Side-Chain Requirements for an Antibody Fv Against a Microviridae Nonstructural Protein

The site examined on this nonstructural protein from Microviridae sp. posed a problem of mixed chemistry. Aliphatic and aromatic side chains from its strands and helices lay close to charged residues and exposed loop backbone. A binder had to cover the nonpolar surface without depriving the neighbouring polar groups of hydrogen-bonding partners. All structures and binding effects described here were predicted by computation, and none was measured in the laboratory.

Target sequence: MQKSVYAVYDCKAQIFGNPFFALNDGVALRDFSTAATDPASTISQHPVDFSLFKIGMYDDFKGQLMPLEANINLGLASQFTQGELNVS

Starting Fv: VH: QVQLVQSGAEVKKPGASVKLSCKASGFNFTSYSISWVRQAPGQGLEWMGEIYPYDGDTNYAQKFQGRVTITADTSTSTAYMELSSLRSEDTAVYYCARVSVLFNDDGRLTYAKVLTSWGQGTLVTVSS VL: DIQMTQSPSSLSASVGDKVTITCHASQGISNQLAWYQQKPGKAPKPLIYANSFLFSGVPSRFSGGGSGADYTLTISSLQPEDFATYYCQQSYDYPWTFGQGTKVEIK

Backbone model:
Amino acid sequence: MQKSVYAVYDCKAQIFGNPFFALNDGVALRDFSTAATDPASTISQHPVDFSLFKIGMYDDFKGQLMPLEANINLGLASQFTQGELNVS
Amino acid sequence: QVQLVQSGAEVKKPGASVKLSCKASGFNFTSYSISWVRQAPGQGLEWMGEIYPYDGDTNYAQKFQGRVTITADTSTSTAYMELSSLRSEDTAVYYCARVSVLFNDDGRLTYAKVLTSWGQGTLVTVSS
Amino acid sequence: DIQMTQSPSSLSASVGDKVTITCHASQGISNQLAWYQQKPGKAPKPLIYANSFLFSGVPSRFSGGGSGADYTLTISSLQPEDFATYYCQQSYDYPWTFGQGTKVEIK
């Protein structure tokens, strides 16, 4: 099976965080948006500094990492925090 | 403060269904998945499934597939879990819990998911 | 499904003792492991996430270790309020699974 590989880029430190797997881009974006709104998560404190990237695929049958031709920017954390109201 | 308040205890006969509620406050309900976890008397914890309220996407443990239905009403910030065809083995405390996704900043952002806020639990007793 | 096996099932220890609980996963889980504390009649409380990070408000006597498929929870100096049942839980793959629990009794 192939798994998609993601990492969060910190534009201030100019470094990617540790890679992680998700089933697909939708799940990765869902997790990223959850973290962007959670005060306990680092990325919610400075959401203009963090972007989610898709960086490759992993074939768990062959044990092979397959980088993309270029990393794909899936979105900035601040895109998921604007306009939301918490009614409690 | 983040809070999950669950409905009251239920007593059911075998073969019946039960629908439990979990009302959320203190956070954006659509932004966090809600898991359901049960614990039979004197036993360990068992994950049943979860829902992402934004789009209603669900994931169930195979053991409960076909008997469990998890739903969410975003207008009332309430998650529900319905378990059908009840058996005596379903006697347990049922918890709802909020799924947090964290990226820590200990030199490198590290992805993690954790059940951070739990409801008080709802006892469901199934007896003949 | 990823099976999580805790050891021991129970233990008794004195105040001030070092306590170590182990958790074995049936496959590698890439540090996607949390530890919970549960006291009788209460919901579980998170202690540690991503194996080694303490959750806010958790005393520094708690620590997580290990990697791959084998993980530990350590209490460096056991306190009276630490009597509880402890659970490990993997979040690497669905369904999420818990260890069977370790009951720590103060003696």

Residues are numbered sequentially along each chain, not by an antibody numbering scheme. Binder residues are marked HC (heavy chain) or LC (light chain), and unmarked residues belong to the target.

In the starting model, CDR-H3 supplied most of the interface. HC Phe103 lay among Val8, Phe20, Ala35 and Ile43, while HC Leu109 paired its backbone with that of Asn18. HC Tyr111 and HC Lys113 engaged Asp31, and salt bridges joined HC Arg98 to Asp38 and HC Asp57 to Arg30. Each mutant was made from, and compared with, the best design at that point, termed the parent sequence.

1. HC S31A left predicted binding essentially unchanged. This CDR-H1 residue hydrogen-bonded to Thr34 through its backbone, which alanine did equally well, so the serine hydroxyl appeared dispensable. Elsewhere, HC Lys113 came close to the similarly charged Arg30 without an evident net cost. The edit was not retained.

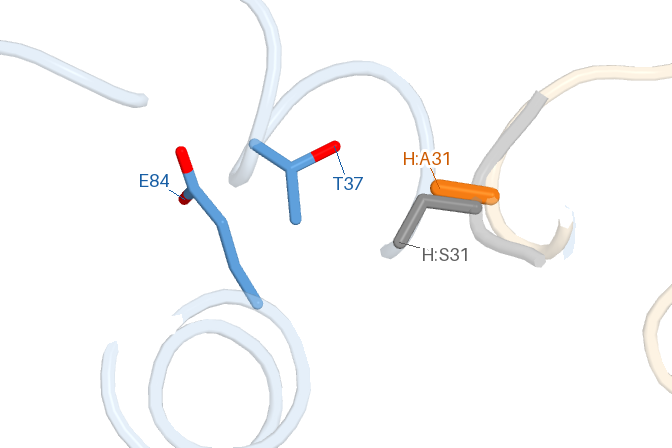
HC S31A near Thr37 and Glu84, with the old side chain in gray, the new one in orange and target residues in blue. Here and below, any dashes link polar atoms that lie close in one sampled model; the description keeps to bonds found in a majority of the models.

2. HC R108K was expected to have little effect on affinity. In CDR-H3, arginine had rested against Ile15 and Asn18 and donated a hydrogen bond to the Phe16 backbone. Lysine preserved the charge and the packing but lost that bond, while HC Tyr32 gained one to Asp38. The guanidinium group thus seemed unnecessary, and the parent sequence was kept.

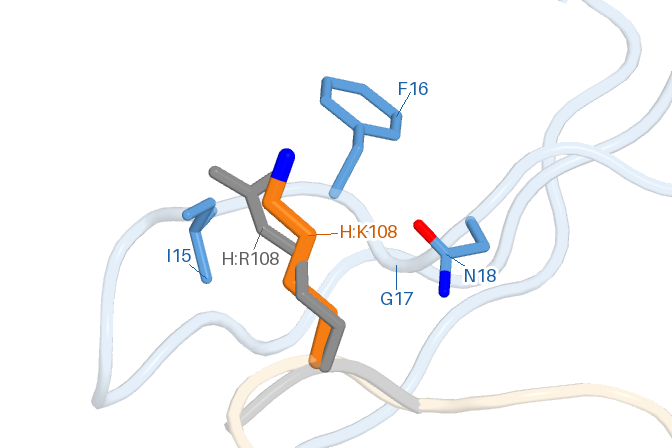
HC R108K beside target residues Ile15, Phe16, Gly17 and Asn18.

3. HC N28T/LC Y92W was predicted to strengthen binding. Neither residue at HC position 28, in CDR-H1, made a persistent target contact. In CDR-L3, tyrosine had only grazed Lys3 and Phe21, whereas tryptophan lay against both. A broad indole suits an aromatic neighbour and the methylene chain of a lysine, which offered a plausible explanation, although neither edit was tested alone. CDR-H3 also exchanged some contacts, moving from Ile15 and Phe16 toward Gly17 and Asn18. This mutant became the parent sequence.

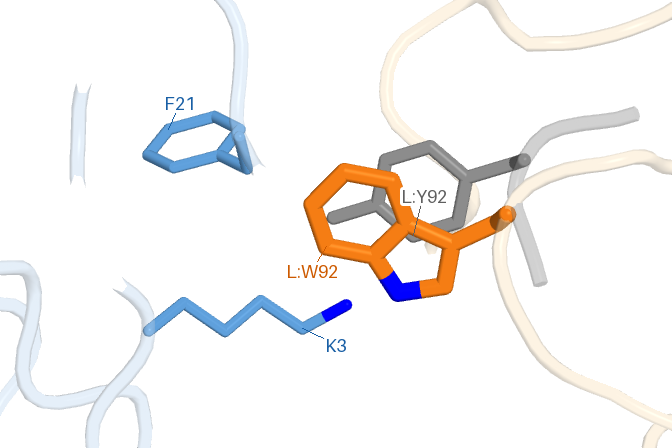
LC Y92W with target residues Lys3 and Phe21.

4. With HC D105Y, predicted binding was improved. The CDR-H3 aspartate had touched Thr42 and bonded to it through the backbone. Tyrosine remained against Thr42 and reached Asp10 with a hydrogen bond. Replacing a carboxylate with a neutral donor probably suited this acidic neighbourhood. Nearby, HC Phe103 added contact with Phe32 and HC Asn104 bonded to the Ala40 backbone, although the newly acquired contacts at Gly17 and Asn18 were lost. The edit was carried forward.

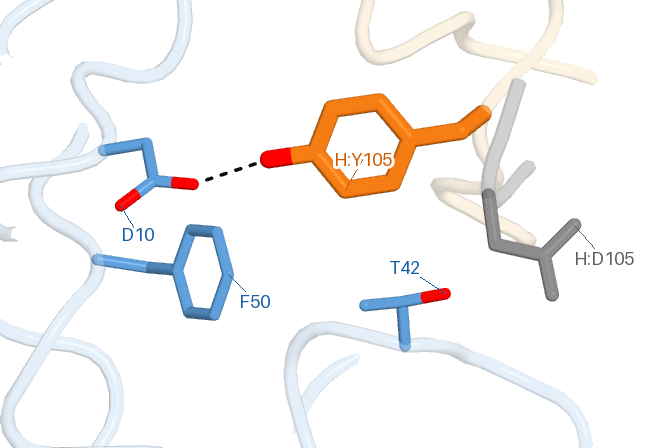
HC D105Y among target residues Asp10, Thr42 and Phe50.

5. HC Y105W/L109M was expected to reduce affinity sharply. Tryptophan lost the hydrogen bond to Asp10 and the packing against Thr42, making only a backbone bond to the latter. Methionine kept the leucine's contacts with Val8, Phe50 and the Asn18 backbone, and extended to Thr42 and Ile43. Contacts from HC Ser100 to Asp38 and from HC Arg108 to Ile15 and Phe16 also disappeared. Loss of the tyrosine hydroxyl or crowding within the loop may have been responsible, but the effects of the two edits could not be separated. Both were discarded.

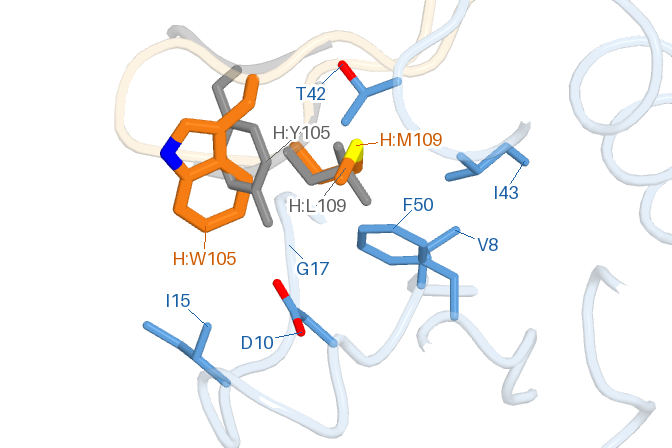
HC Y105W/L109M with target residues Val8, Asp10, Ile15, Gly17, Thr42, Ile43 and Phe50.

6. LC F55Q was predicted to boost binding. Neither phenylalanine nor glutamine at this CDR-L2 position made lasting contact with the target. Elsewhere, HC Leu102 settled against Asp38 and the LC Trp92 backbone formed a hydrogen bond to Lys3. An indirect effect on loop placement was possible, but the local contacts did not explain the result. Glutamine was adopted into the parent sequence.

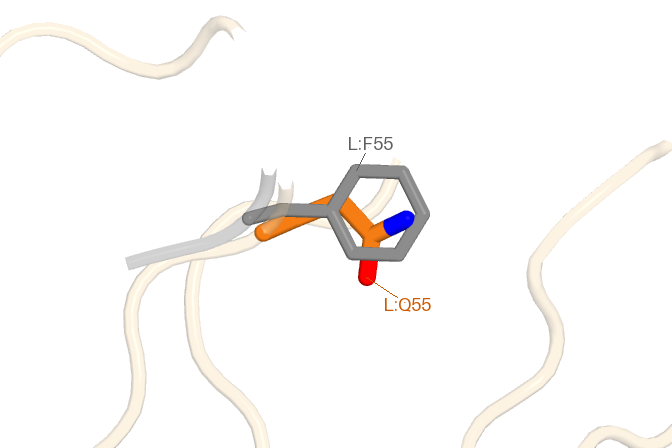
LC F55Q, with no target residue near enough to be drawn.

7. The combination HC S31A/D106S/R108K was expected to enhance affinity. HC Ala31 kept the backbone bond to Thr34 and now nestled against Thr37 and Gln82. HC Thr30 and HC Tyr52 formed hydrogen bonds to Gln82, and HC Tyr54 lay alongside it. HC Lys108 touched Asn18 in place of the arginine's contacts with Ile15 and Phe16, while CDR-H3 position 106 had no stable contact before or after. Engagement of Gln82 was a plausible source of the gain. HC S31A and HC R108K had each been neutral in the starting design, but the background had since changed and HC D106S was never isolated, so no single edit could be credited. All three were carried forward.

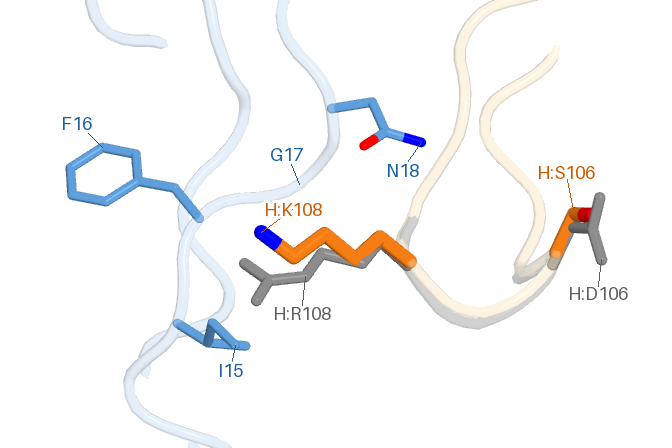
HC D106S/R108K near target residues Ile15, Phe16, Gly17 and Asn18.

8. After HC F29W, predicted binding was about the same. The CDR-H1 phenylalanine had only brushed Asn86, and tryptophan found no consistent partner. This position usually helps to support the loop from within, which may explain why a larger ring added nothing. The parent sequence stood.

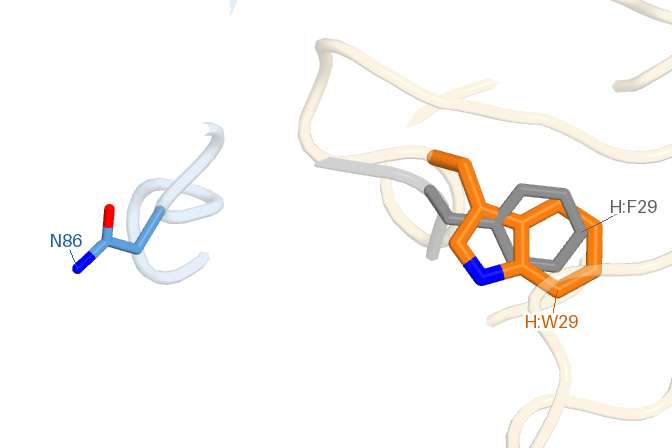
HC F29W and target residue Asn86.

9. HC Y111R was predicted to weaken binding. Tyrosine in CDR-H3 had lain against Phe20 and Asp31 while hydrogen-bonding to the latter. Arginine still touched Phe20, formed a salt bridge with Asp31 and bonded to the Phe21 backbone. HC Val101 gained a backbone bond to Ala35, but HC Thr30, HC Ala31 and HC Tyr52 all lost contact with Gln82. Charge pairing apparently did not compensate for the ring, perhaps because a charged group is costly to desolvate beside a nonpolar surface. Tyrosine was retained.

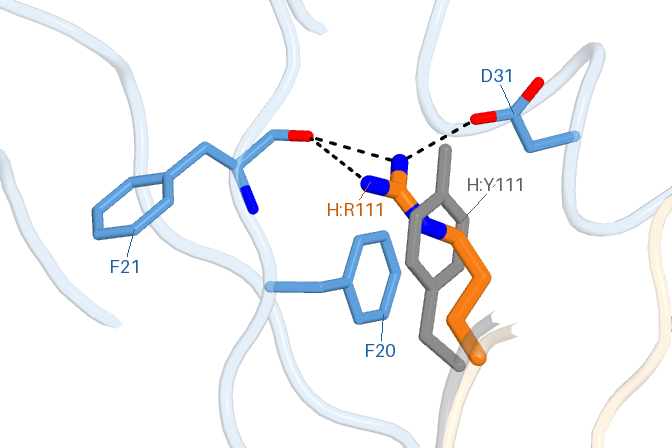
HC Y111R with target residues Phe20, Phe21 and Asp31.

10. HC F103Y was predicted to diminish binding greatly. Like phenylalanine, tyrosine sat among Val8, Phe20, Phe32, Ala35 and Ile43 and made backbone bonds to Ser41 and Thr42. The only lost contact was the salt bridge from HC Asp57 to Arg30, so the contacts hardly accounted for so large an effect. The likeliest inference was that the added hydroxyl was buried in a tight, nonpolar pocket without a partner. The mutant was set aside.

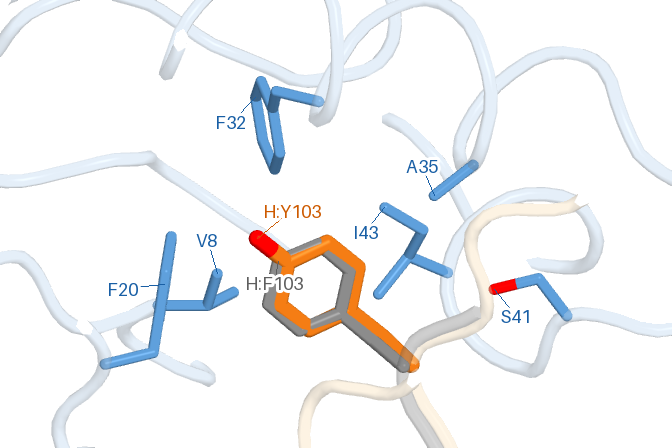
HC F103Y among target residues Val8, Phe20, Phe32, Ala35, Ser41 and Ile43.

11. HC T28I made no appreciable difference to predicted binding. By this stage the CDR-H1 threonine rested against Gln82 and Gly83, and isoleucine did the same. Either β-branched side chain seemed adequate against this polar loop, where extra hydrophobicity had little to offer. The edit was not kept.

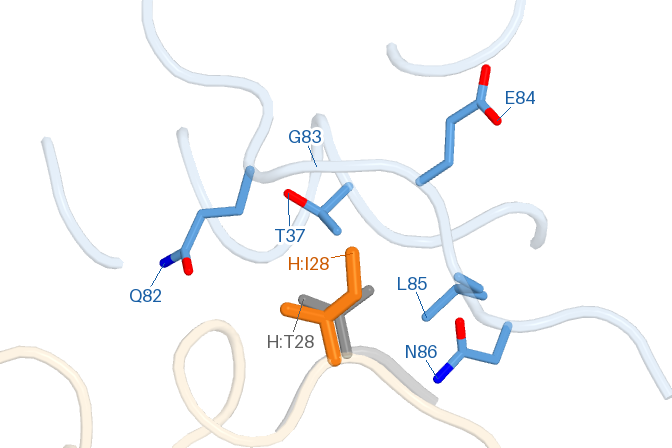
HC T28I near Thr37 and the target segment from Gln82 to Asn86.

12. HC Y32F was expected neither to help nor to hurt. Phenylalanine preserved the CDR-H1 ring's contacts with Thr34 and Asp38 and added Thr37, but could not hydrogen-bond to Asp38. HC Leu102 also drew away from that aspartate. The hydroxyl appeared expendable, possibly because HC Arg98 still paired with the carboxylate. The parent sequence was left as it was.

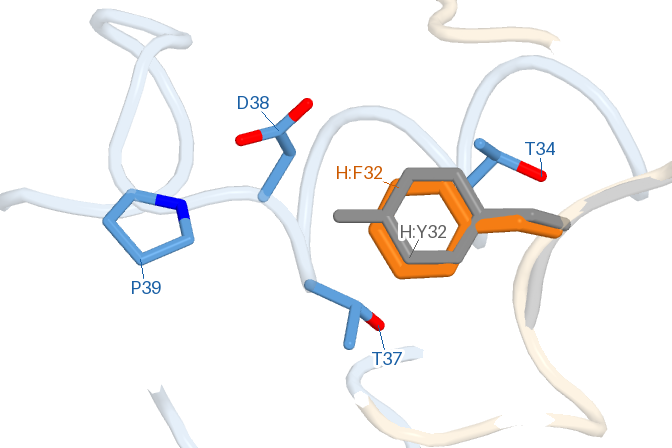
HC Y32F beside target residues Thr34, Thr37, Asp38 and Pro39.

13. With HC Y111T, predicted binding was severely reduced. Threonine still touched Phe20 but lost both the packing and the hydrogen bond at Asp31, while Arg30 switched its salt bridge from HC Asp57 to HC Glu50. Although threonine also has a hydroxyl, it was probably too short to reach the carboxylate or fill the space left by the ring. The edit was rejected.

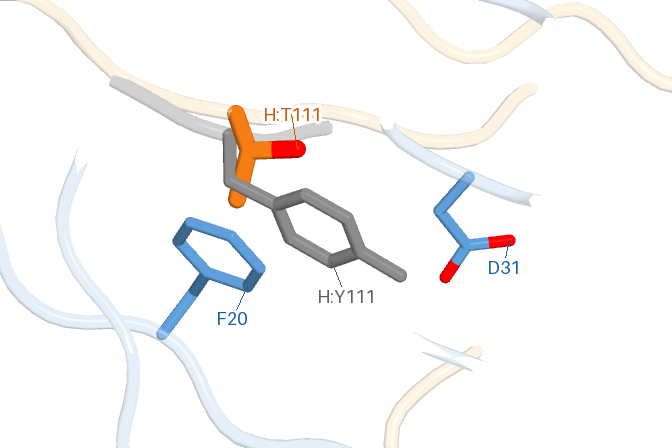
HC Y111T with target residues Phe20 and Asp31.

14. HC Y111M was expected to hurt binding. Methionine maintained contact with Phe20 but, lacking a hydrogen-bond donor in its side chain, gave up the tyrosine's hold on Asp31. The predicted penalty was smaller than with threonine, consistent with a longer side chain filling more of the space. Together with the arginine result, this suggested that the site preferred ring packing and a neutral donor in one residue. Tyrosine again remained.

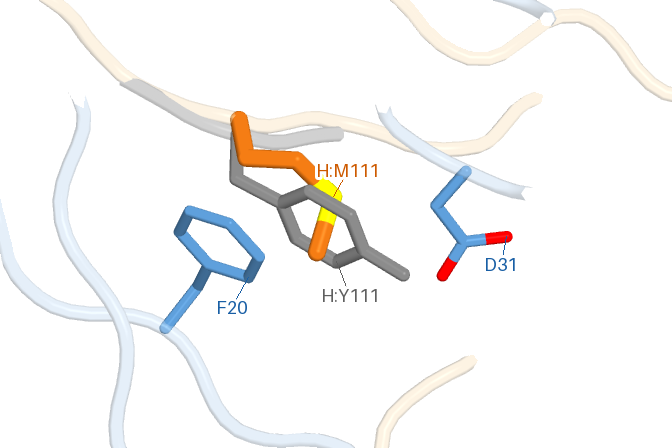
HC Y111M with target residues Phe20 and Asp31.

15. For HC T28I/Y32F, predicted binding was effectively unchanged. Both new side chains reached Thr37 while keeping their earlier packing, isoleucine against Gln82 and Gly83 and phenylalanine against Thr34 and Asp38. As with HC Y32F alone, the hydrogen bond to Asp38 and the contact from HC Leu102 were lost. Two individually neutral edits therefore stayed neutral together, and neither was adopted.

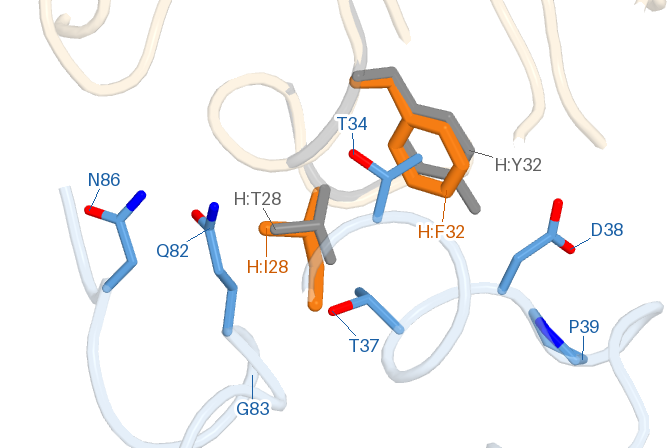
HC T28I/Y32F with target residues Thr34, Thr37, Asp38, Pro39, Gln82, Gly83 and Asn86.

16. HC D57G was expected to leave affinity much as it was. The CDR-H2 aspartate had formed a salt bridge with Arg30, whereas glycine made no sustained contact. HC Glu50 took over the pairing, which suggested that either carboxylate could serve. It also made the loss of this bridge an unlikely sole explanation for the earlier predicted penalties. The parent sequence was preserved.

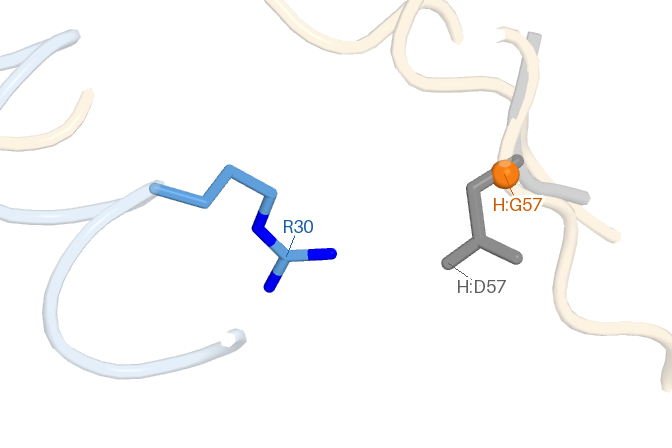
HC D57G and target residue Arg30.

17. HC F103L was predicted to weaken binding. Leucine kept the backbone bonds to Ser41 and Thr42 and the contacts with Val8, Phe32, Ala35 and Ile43, but no longer reached Phe20. HC Leu109 gained contact with Ile43, and the bridge from HC Asp57 to Arg30 was lost. Leucine probably underfilled the pocket, a milder fault than the polar group introduced by tyrosine. Phenylalanine was kept.

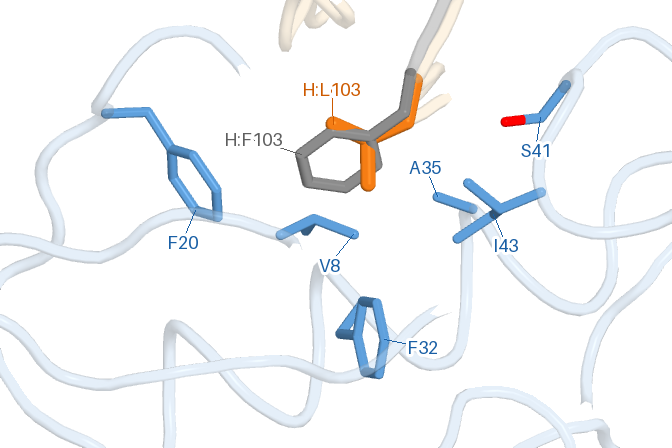
HC F103L among target residues Val8, Phe20, Phe32, Ala35, Ser41 and Ile43.

The best design overall was mutant 7, which carried HC N28T/S31A/D105Y/D106S/R108K and LC F55Q/Y92W. Its predicted binding was greatly improved over that of the starting Fv, and its interface was modelled with confidence.

Final Fv: VH: QVQLVQSGAEVKKPGASVKLSCKASGFTFTAYSISWVRQAPGQGLEWMGEIYPYDGDTNYAQKFQGRVTITADTSTSTAYMELSSLRSEDTAVYYCARVSVLFNYSGKLTYAKVLTSWGQGTLVTVSS VL: DIQMTQSPSSLSASVGDKVTITCHASQGISNQLAWYQQKPGKAPKPLIYANSFLQSGVPSRFSGGGSGADYTLTISSLQPEDFATYYCQQSWDYPWTFGQGTKVEIK

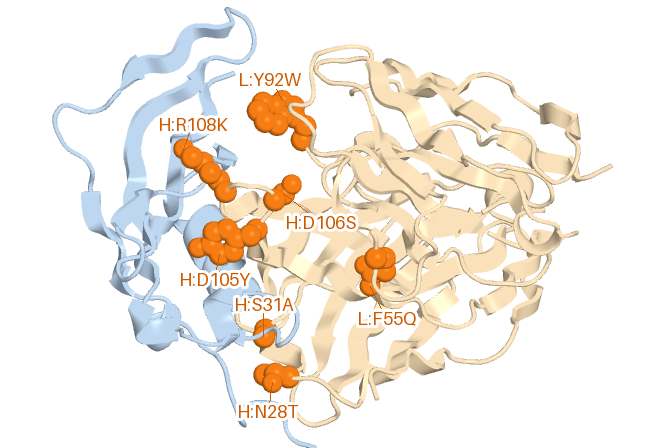
The final complex, with the target in pale blue, the binder in pale orange and side chains that differ from the start as orange spheres.

The predictions favored an interface carried by three aromatic residues of CDR-H3. The pocket formed by Val8, Phe20, Phe32, Ala35 and Ile43 called for phenylalanine at HC position 103, large enough to fill it and free of polar groups. Tyrosine was preferred at HC position 111, spanning Phe20 and Asp31, and at HC position 105, reaching past Thr42 to Asp10. Throughout, the loop was supported by backbone pairing at Thr42 and Asn18, with HC Arg98 and HC Lys113 supplying charge partners for Asp38 and Asp31.

Around this core, the favored design placed LC Trp92 against Lys3 and Phe21, arranged CDR-H1 and CDR-H2 about Gln82, and had glutamine at LC position 55, away from the target. HC positions 28, 29, 32 and 57 tolerated the later substitutions without predicted gain. The predictions argued against a hydroxyl or a smaller aliphatic side chain at HC position 103, against short, purely nonpolar or charged replacements at HC position 111, and against combining HC Trp105 with HC Met109.